Mutations in a minibinder designed against FlgF

FlgF is a protein of the rod in the bacterial flagellar basal body. The binder was a helical protein of 77 residues.

Target sequence: MIRGIYTAAVSMMARKTQQEIIANNLANVNTAGYKRDRMQFRNTLDAKMLINQNPQVTPVEGVQTDFSQGRLSKTDDLYDFALETPGFFVIEGPNGRYYTRNGHFTLTESGELVAANGIPVLGESGPITLPEGKFSVNANGEIIVNNEVLNKFLVAQFQQPAQALRKVGNNLYEARQGTAQPEMVDGRIRQGYLESSNVNVVEEMVDMILAFRDFAANQKTIQTQDETLRRAVTDLGRV

Starting binder: DSEEDNKMLEKLFKEEVETLEEIIEESKGHKHPEHAIMFHKRWIKMLEFLLKNPKFPKKLRKVMEKFLDLHKEFVNQ

Backbone model:
């Protein structure tokens, strides 16, 4: 009886959080480089005791970002880039460095390559500036003009990005205080492509169905346990 | 596979439509608690967003529009 009420209460809290995750993921299904949020389960002392008593229950710890790669889509925009490997583009903001998987960049009138809100994209030689005329970007992220390497995209890699990074809006990430500095790595970059969101609409809709079913079932579970208690008291009174 | 997924989803959402119809009928004449109202309001927002997406599967639109209307009916009771 008490386990049934506890399980229903845990499921109701998990369902509310899941509904919020579904809403946020769906809102960003068309956002280039977006990484979906998922429920994270963790084994704690209390969770282990609960799992041992009822192995069907898994406590929800919180929300974690799933950094798995989305599909690459050809856009034919010269200023669209996609990372084929783990890591992040590095953006130099007024309050420090930001990180993103969204390679939708634009060129300013002064030739500076910028992300959202005009924030400069960083290369190994500093902010990336492109001269007038033809340029290309090879798979190593090197920017080539007249057969010479002008600059190279920085690619930052975090060992545990879900722990190291927080979302700060505009599909940007910021390193949490006290985290180790990222390693600058040789990433693979594809010009003329964007990484799609890793949100899967079918999976989100299945989660919607499960969330609604759990809502309806938990209302009945609570009522049934209350009715069982009433019947037990009534039967004892007959004796 | 995508067609099979949509057929399965349509079937599943039809079941949830029926469940919500029962909930609405059983709750007629009762004042709804705030948390139930908020639950259905969040569903309304999600369903409206999904239905505005032009890539949303056409096969699922009818059942999802029905589901949306029922959530609105509950909130407006």
């Amino acid at each position: 009886m008490i386990r049934g009420i506890y399980t229903a209460a845990v499921s109701m809290m998990a369902r509310k959080t899941q509904q919020e995750i579904i809403a946020n993921n769906l809102a960003n299904v068309n956002t280039a480089g977006y990484k979906r949020d998922r429920m994270q389960f963790r084994n704690t002392l209390d969770a282990k005791m609960l799992i041992n008593q009822n192995p069907q229950v898994t406590p929800v710890e919180g929300v974690q970002t799933d950094f798995s790669q989305g599909r690459l889509s050809k856009t034919d925009d010269l200023y669209d880039f996609a990372l084929e490997t783990p890591g992040f583009f590095v953006i130099e903001g007024p309050n420090g460095r930001y990180y993103t998987r969204n390679g939708h960049f634009t060129l300013t009138e002064s030739g500076e390559l910028v992300a959202a809100n005009g924030i400069p994209v960083l290369g190994e030689s500093g902010p990336i500036t492109l001269p007038e005329g033809k340029f290309s970007v090879n798979a190593n992220g090197e920017i080539i003009v007249n057969n010479e390497v002008l600059n190279k995209f920085l690619v930052a890699q975090f060992q545990q990005p879900a722990q190291a990074l927080r979302k700060v809006g505009n599909n940007l990430y910021e390193a949490r205080q006290g985290t180790a500095q990222p390693e600058m790595v040789d990433g693979r970059i594809r010009q003329g492509y964007l990484e799609s969101s890793n949100v899967n609409v079918v999976e989100e809709m299945v989660d919607m169905i499960l969330a609604f079913r759990d809502f309806a079932a938990n209302q009945k579970t609570i009522q049934t346990q209350d009715e069982t208690l009433r019947r037990a008291v009534t039967d004892l009174g007959r004796v | 596979d995508s067609e099979e997924d949509n057929k399965m989803l349509e079937k599943l959402f039809k079941e949830e439509v029926e469940t919500l119809e029962e909930i609405i009928e059983e709750s007629k004449g009762h004042k709804h608690p705030e948390h139930a109202i908020m639950f259905h309001k969040r569903w309304i927002k999600m369903l409206e967003f999904l239905l505005k997406n032009p890539k949303f599967p056409k096969k699922l639109r009818k059942v999802m529009e029905k589901f949306l209307d029922l959530h609105k009916e509950f909130v407006n009771q």

The site was largely helical. On the target, Met205, Met208, Ile209, Phe212 and Phe215 formed a hydrophobic strip, bordered by Arg213 and by a second stretch carrying Gln19, Ile22 and Ala23. All structures and changes in binding described here were computed, not measured. Each candidate was made from the current lead, initially the starting binder, and compared with it.

Leu20 to Asp, in the binder's first helix, caused a large predicted loss. The leucine had rested against target Phe212, whereas the mutant could not be placed reliably on the target. Burying a charge beside that ring was probably too costly.

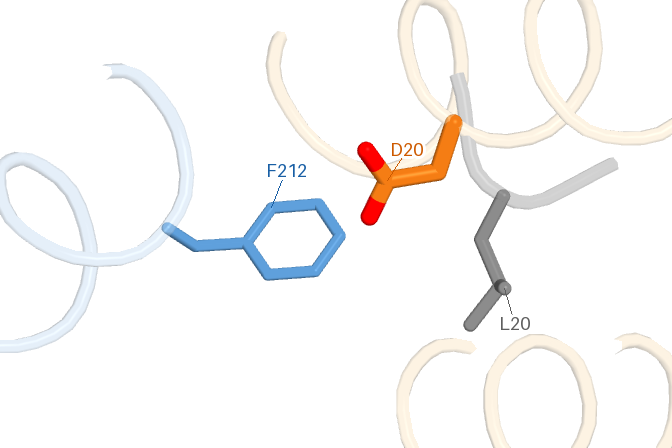
Leu20 to Asp beside target Phe212, with the old side chain gray, the new one orange and the target blue. The close-ups each come from a single predicted structure, whose polar contacts are dashed; the text follows the consensus of the predictions, so the two can differ.

Arg42 to Asp, in the second helix, left predicted binding about level and was not kept. A hydrogen bond to target Gln19 disappeared, and the aspartate lay near the similarly charged target Glu20. The contacts did not explain why this was tolerated.

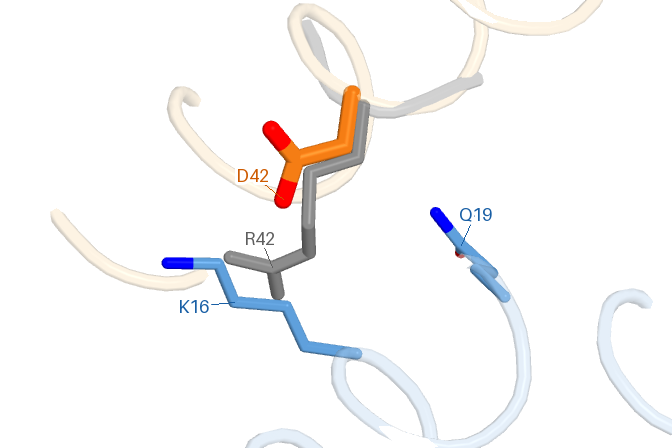
Arg42 to Asp near target Lys16 and Gln19, with the old binder superimposed on the new pose.

With Ala36 to Asp, also in the second helix, the modelled interface improved. Alanine had made no consistent contact, while aspartate reached target Phe215. The longer side chain may have extended the interface at its edge, where the charge could stay solvated. This became the current lead.

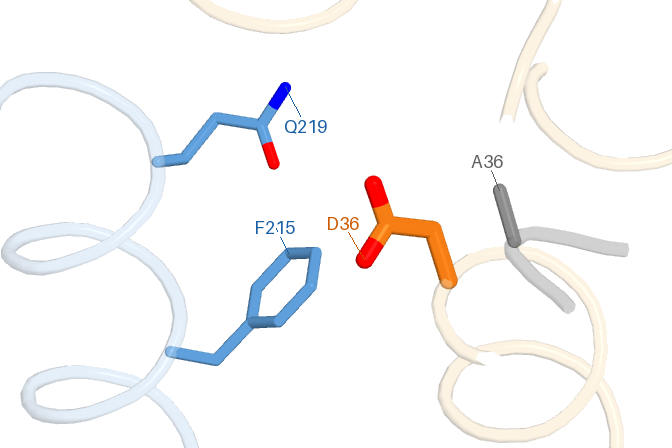
Ala36 to Asp with target Phe215 and Gln219.

Phe39 to Ile weakened the modelled interaction. Phenylalanine had touched target Gln19, Phe212 and Phe215 and made a backbone hydrogen bond to Gln19. Isoleucine retained only Phe215 and added Met12. New binder contacts with target Gln219 did not compensate, suggesting that the broad ring was needed to bridge both stretches of the site.

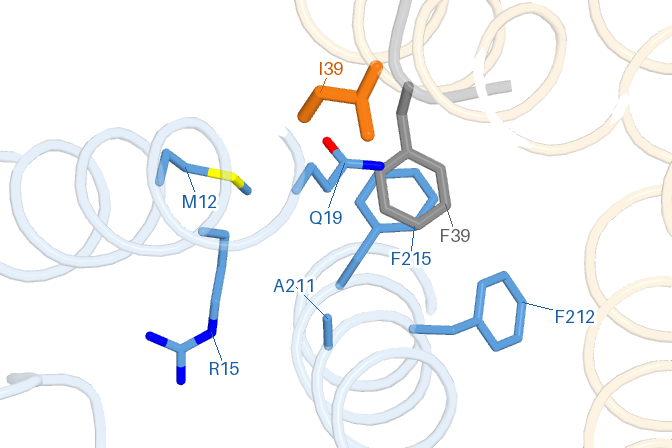
Phe39 to Ile among target Met12, Arg15, Gln19, Ala211, Phe212 and Phe215.

After Leu60 to Trp, in the third helix, the modelled interface deteriorated sharply. Both residues touched target Met205, but the binder's second helix lost contacts with target Gln19 and Ile22. The bulky indole probably shifted how the binder sat.

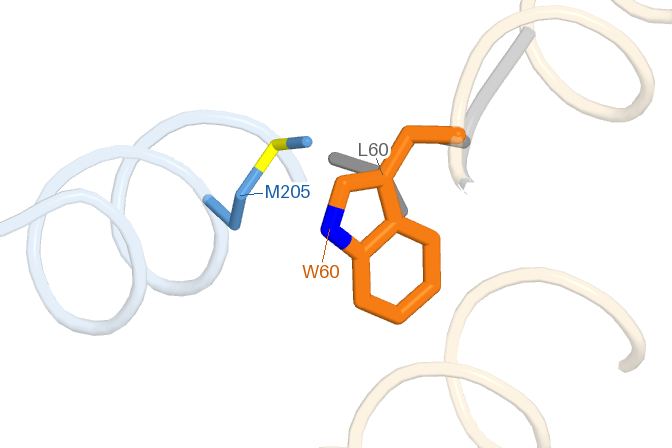
Leu60 to Trp at target Met205, with the old binder superimposed on the new pose.

The candidate carrying Phe13 to Leu, in the first helix, was expected to be a weaker binder. Phenylalanine had spanned target Met205 and Ile209, but leucine reached only Ile209. Although binder Met64 now touched Met205, it apparently could not replace the ring.

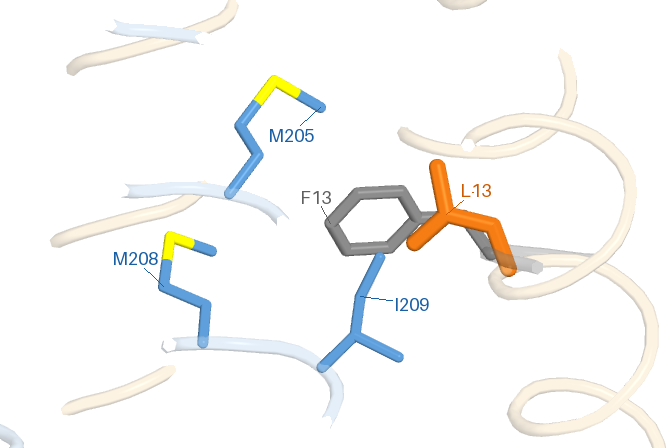
Phe13 to Leu with target Met205, Met208 and Ile209.

Combining Phe13 to Leu, Glu26 to His and Phe67 to Pro produced a large predicted loss. Leu13 again missed target Met205, position 26 only grazed target Gln223 before and after, and Pro67 gave up the contact with target Phe212. Proline may also have distorted the third helix, which would explain a greater loss than with Leu13 alone, but it was not tested separately.

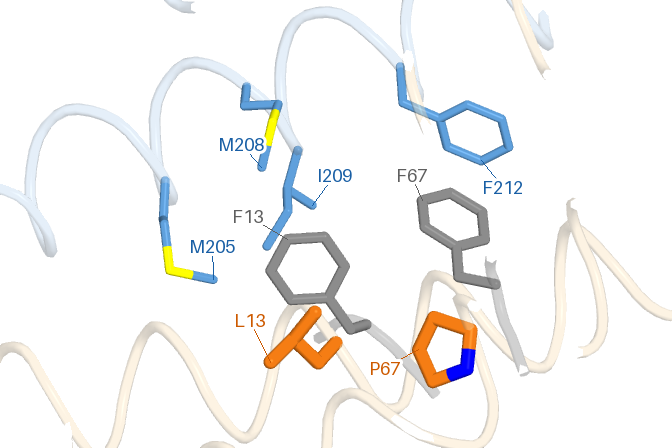
Phe13 to Leu and Phe67 to Pro with target Met205, Met208, Ile209 and Phe212.

Met46 to Ile, in the second helix, gave a predicted gain and became the current lead. Methionine had touched target Ile22 and Ala23, while isoleucine lay against Ala23 and Met208. Binder Trp43 also gained contacts with target Gln19 and Ala211. The compact, branched side chain may have fitted better between the target helices.

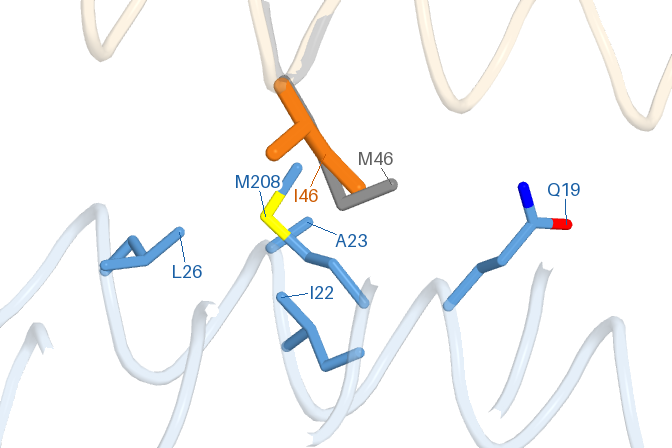
Met46 to Ile among target Gln19, Ile22, Ala23, Leu26 and Met208.

The modelled interaction grew stronger when Glu26 to Arg, Ser27 to Asn and Trp43 to Gln were introduced together. Positions 26 and 27, previously without consistent contacts, now brushed target Gln219 and Gln223. Gln43 exchanged the tryptophan's packing against target Gln19, Met208 and Ala211 for a hydrogen bond to Gln19, and binder Ile23 reached target Phe212. No single mutation could be credited, and all three entered the current lead.

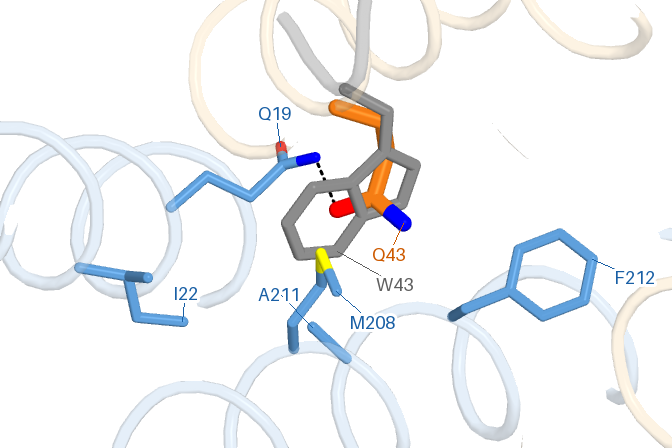
Trp43 to Gln among target Gln19, Ile22, Met208, Ala211 and Phe212.

Glu16 to Ala, in the first helix, made little difference to predicted binding and was set aside. Alanine still touched target Phe212 but lost Ile209 and the salt bridge to Arg213. Binder Glu15 also paired with that arginine, perhaps making Glu16 dispensable.

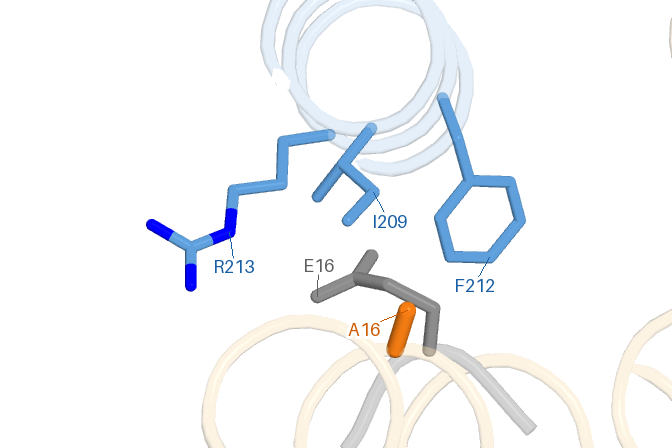
Glu16 to Ala with target Ile209, Phe212 and Arg213.

Gln43 to Phe brought neither a predicted gain nor a loss, so glutamine stayed. The hydrogen bond to target Gln19 gave way to packing against target Met208 and Phe212, which may have been an even trade.

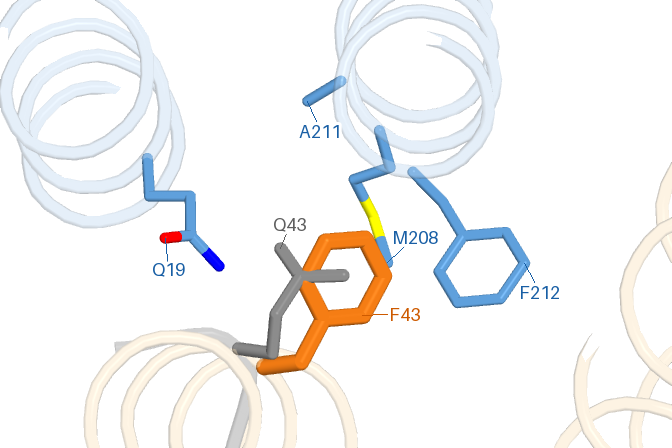
Gln43 to Phe with target Gln19, Met208, Ala211 and Phe212.

With His40 to Ala, in the second helix, the modelled interaction was essentially unchanged, as was the lead. The position lost its contact with target Phe215, but binder Phe74 moved against that ring and possibly compensated.

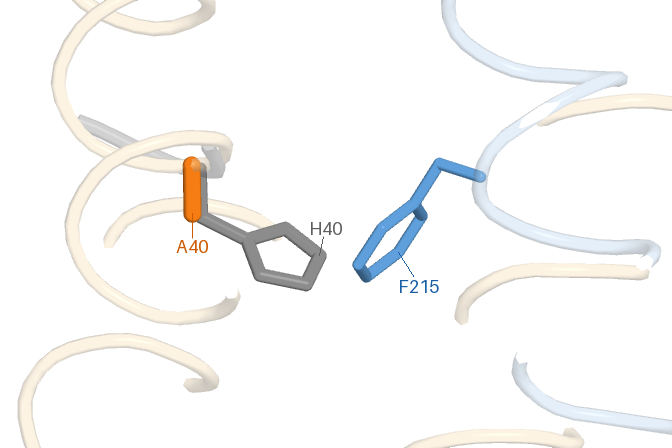
His40 to Ala beside target Phe215.

Leu50 to Ala was also about neutral in the model and was not adopted. Leucine had touched target Leu26, Met205 and Met208, and alanine kept only Met205. New contacts from binder Phe56 to target Val201 and from binder Phe67 to Met208 may have offset the smaller side chain.

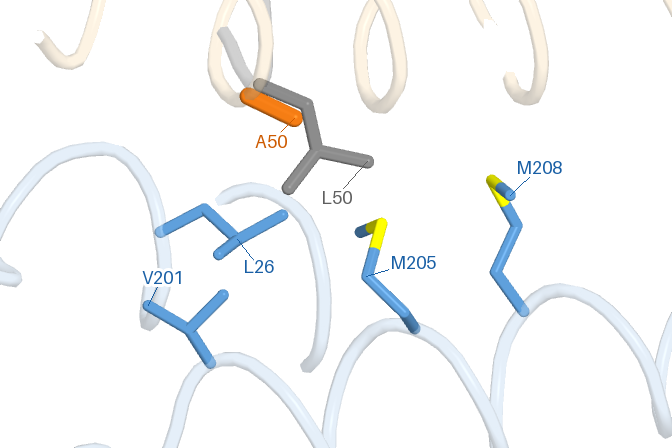
Leu50 to Ala among target Leu26, Val201, Met205 and Met208.

A candidate with His35 to Asp, Asp36 to Tyr and Met64 to Thr was expected to bind about as well as the current lead, which was retained. Tyr36 added target Met12, Gln219 and Ile222 to the existing Phe215 contact. However, Asp35 largely withdrew from Met12, and Thr64 lost faint contacts with target Met205 and Met208. The effects may have cancelled, but none was isolated.

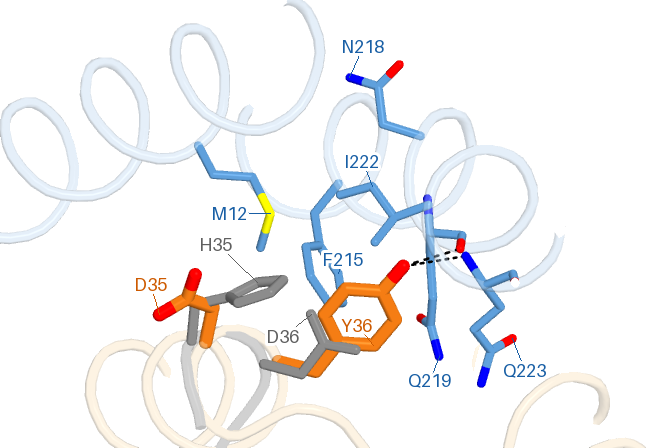
Asp36 to Tyr and His35 to Asp near target Met12, Phe215, Gln219 and Ile222.

Gln43 to Ser left the modelled interaction much as it was and was not carried forward. Serine preserved the hydrogen bond to target Gln19. Together with the phenylalanine result, this suggested a permissive position.

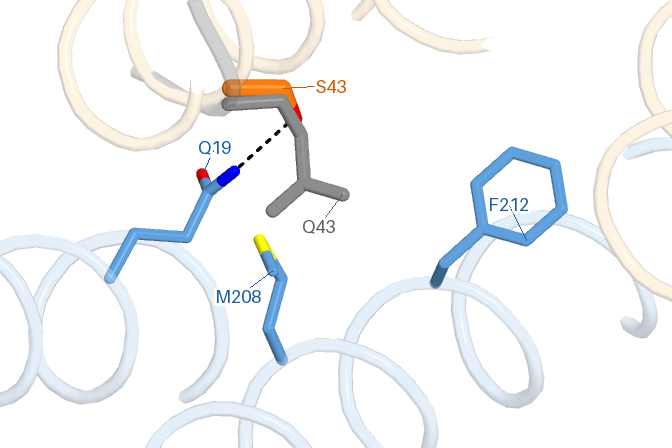
Gln43 to Ser with target Gln19, Met208 and Phe212.

The best design carried Glu26 to Arg, Ser27 to Asn, Ala36 to Asp, Trp43 to Gln and Met46 to Ile. It had a confidently modelled interface and was expected to be a much stronger binder than the starting design.

Final binder: DSEEDNKMLEKLFKEEVETLEEIIERNKGHKHPEHDIMFHKRQIKILEFLLKNPKFPKKLRKVMEKFLDLHKEFVNQ

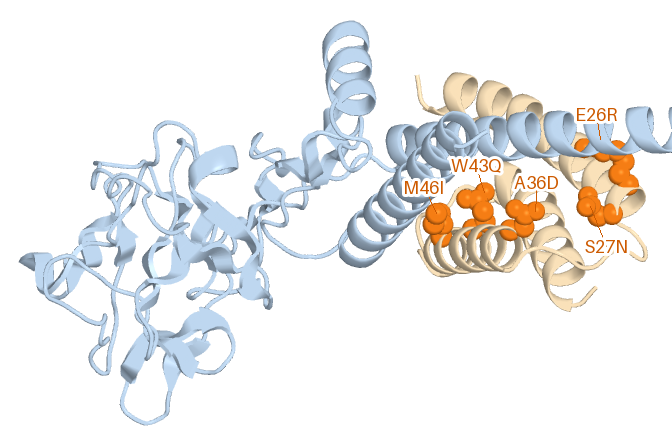
The final complex, with the target pale blue, the binder pale orange and side chains that differ from the start shown as orange spheres.

Overall, the predictions favored close hydrophobic coverage of the target's strip from Met205 to Phe215. In the binder, this meant aromatic rings at 13 and 39, leucine at 20 against target Phe212, leucine at 60 against target Met205, and isoleucine at 46 between target Ala23 and Met208. Aspartate was preferred to alanine at 36, beside target Phe215. Arg26, Asn27 and Gln43 were favored as a group, although position 43 also accepted phenylalanine or serine, and the side chains at 16, 40, 42 and 50 were individually replaceable. The predictions argued against a charge at 20, smaller aliphatic residues at 13 or 39, tryptophan at 60 and, less certainly, proline at 67.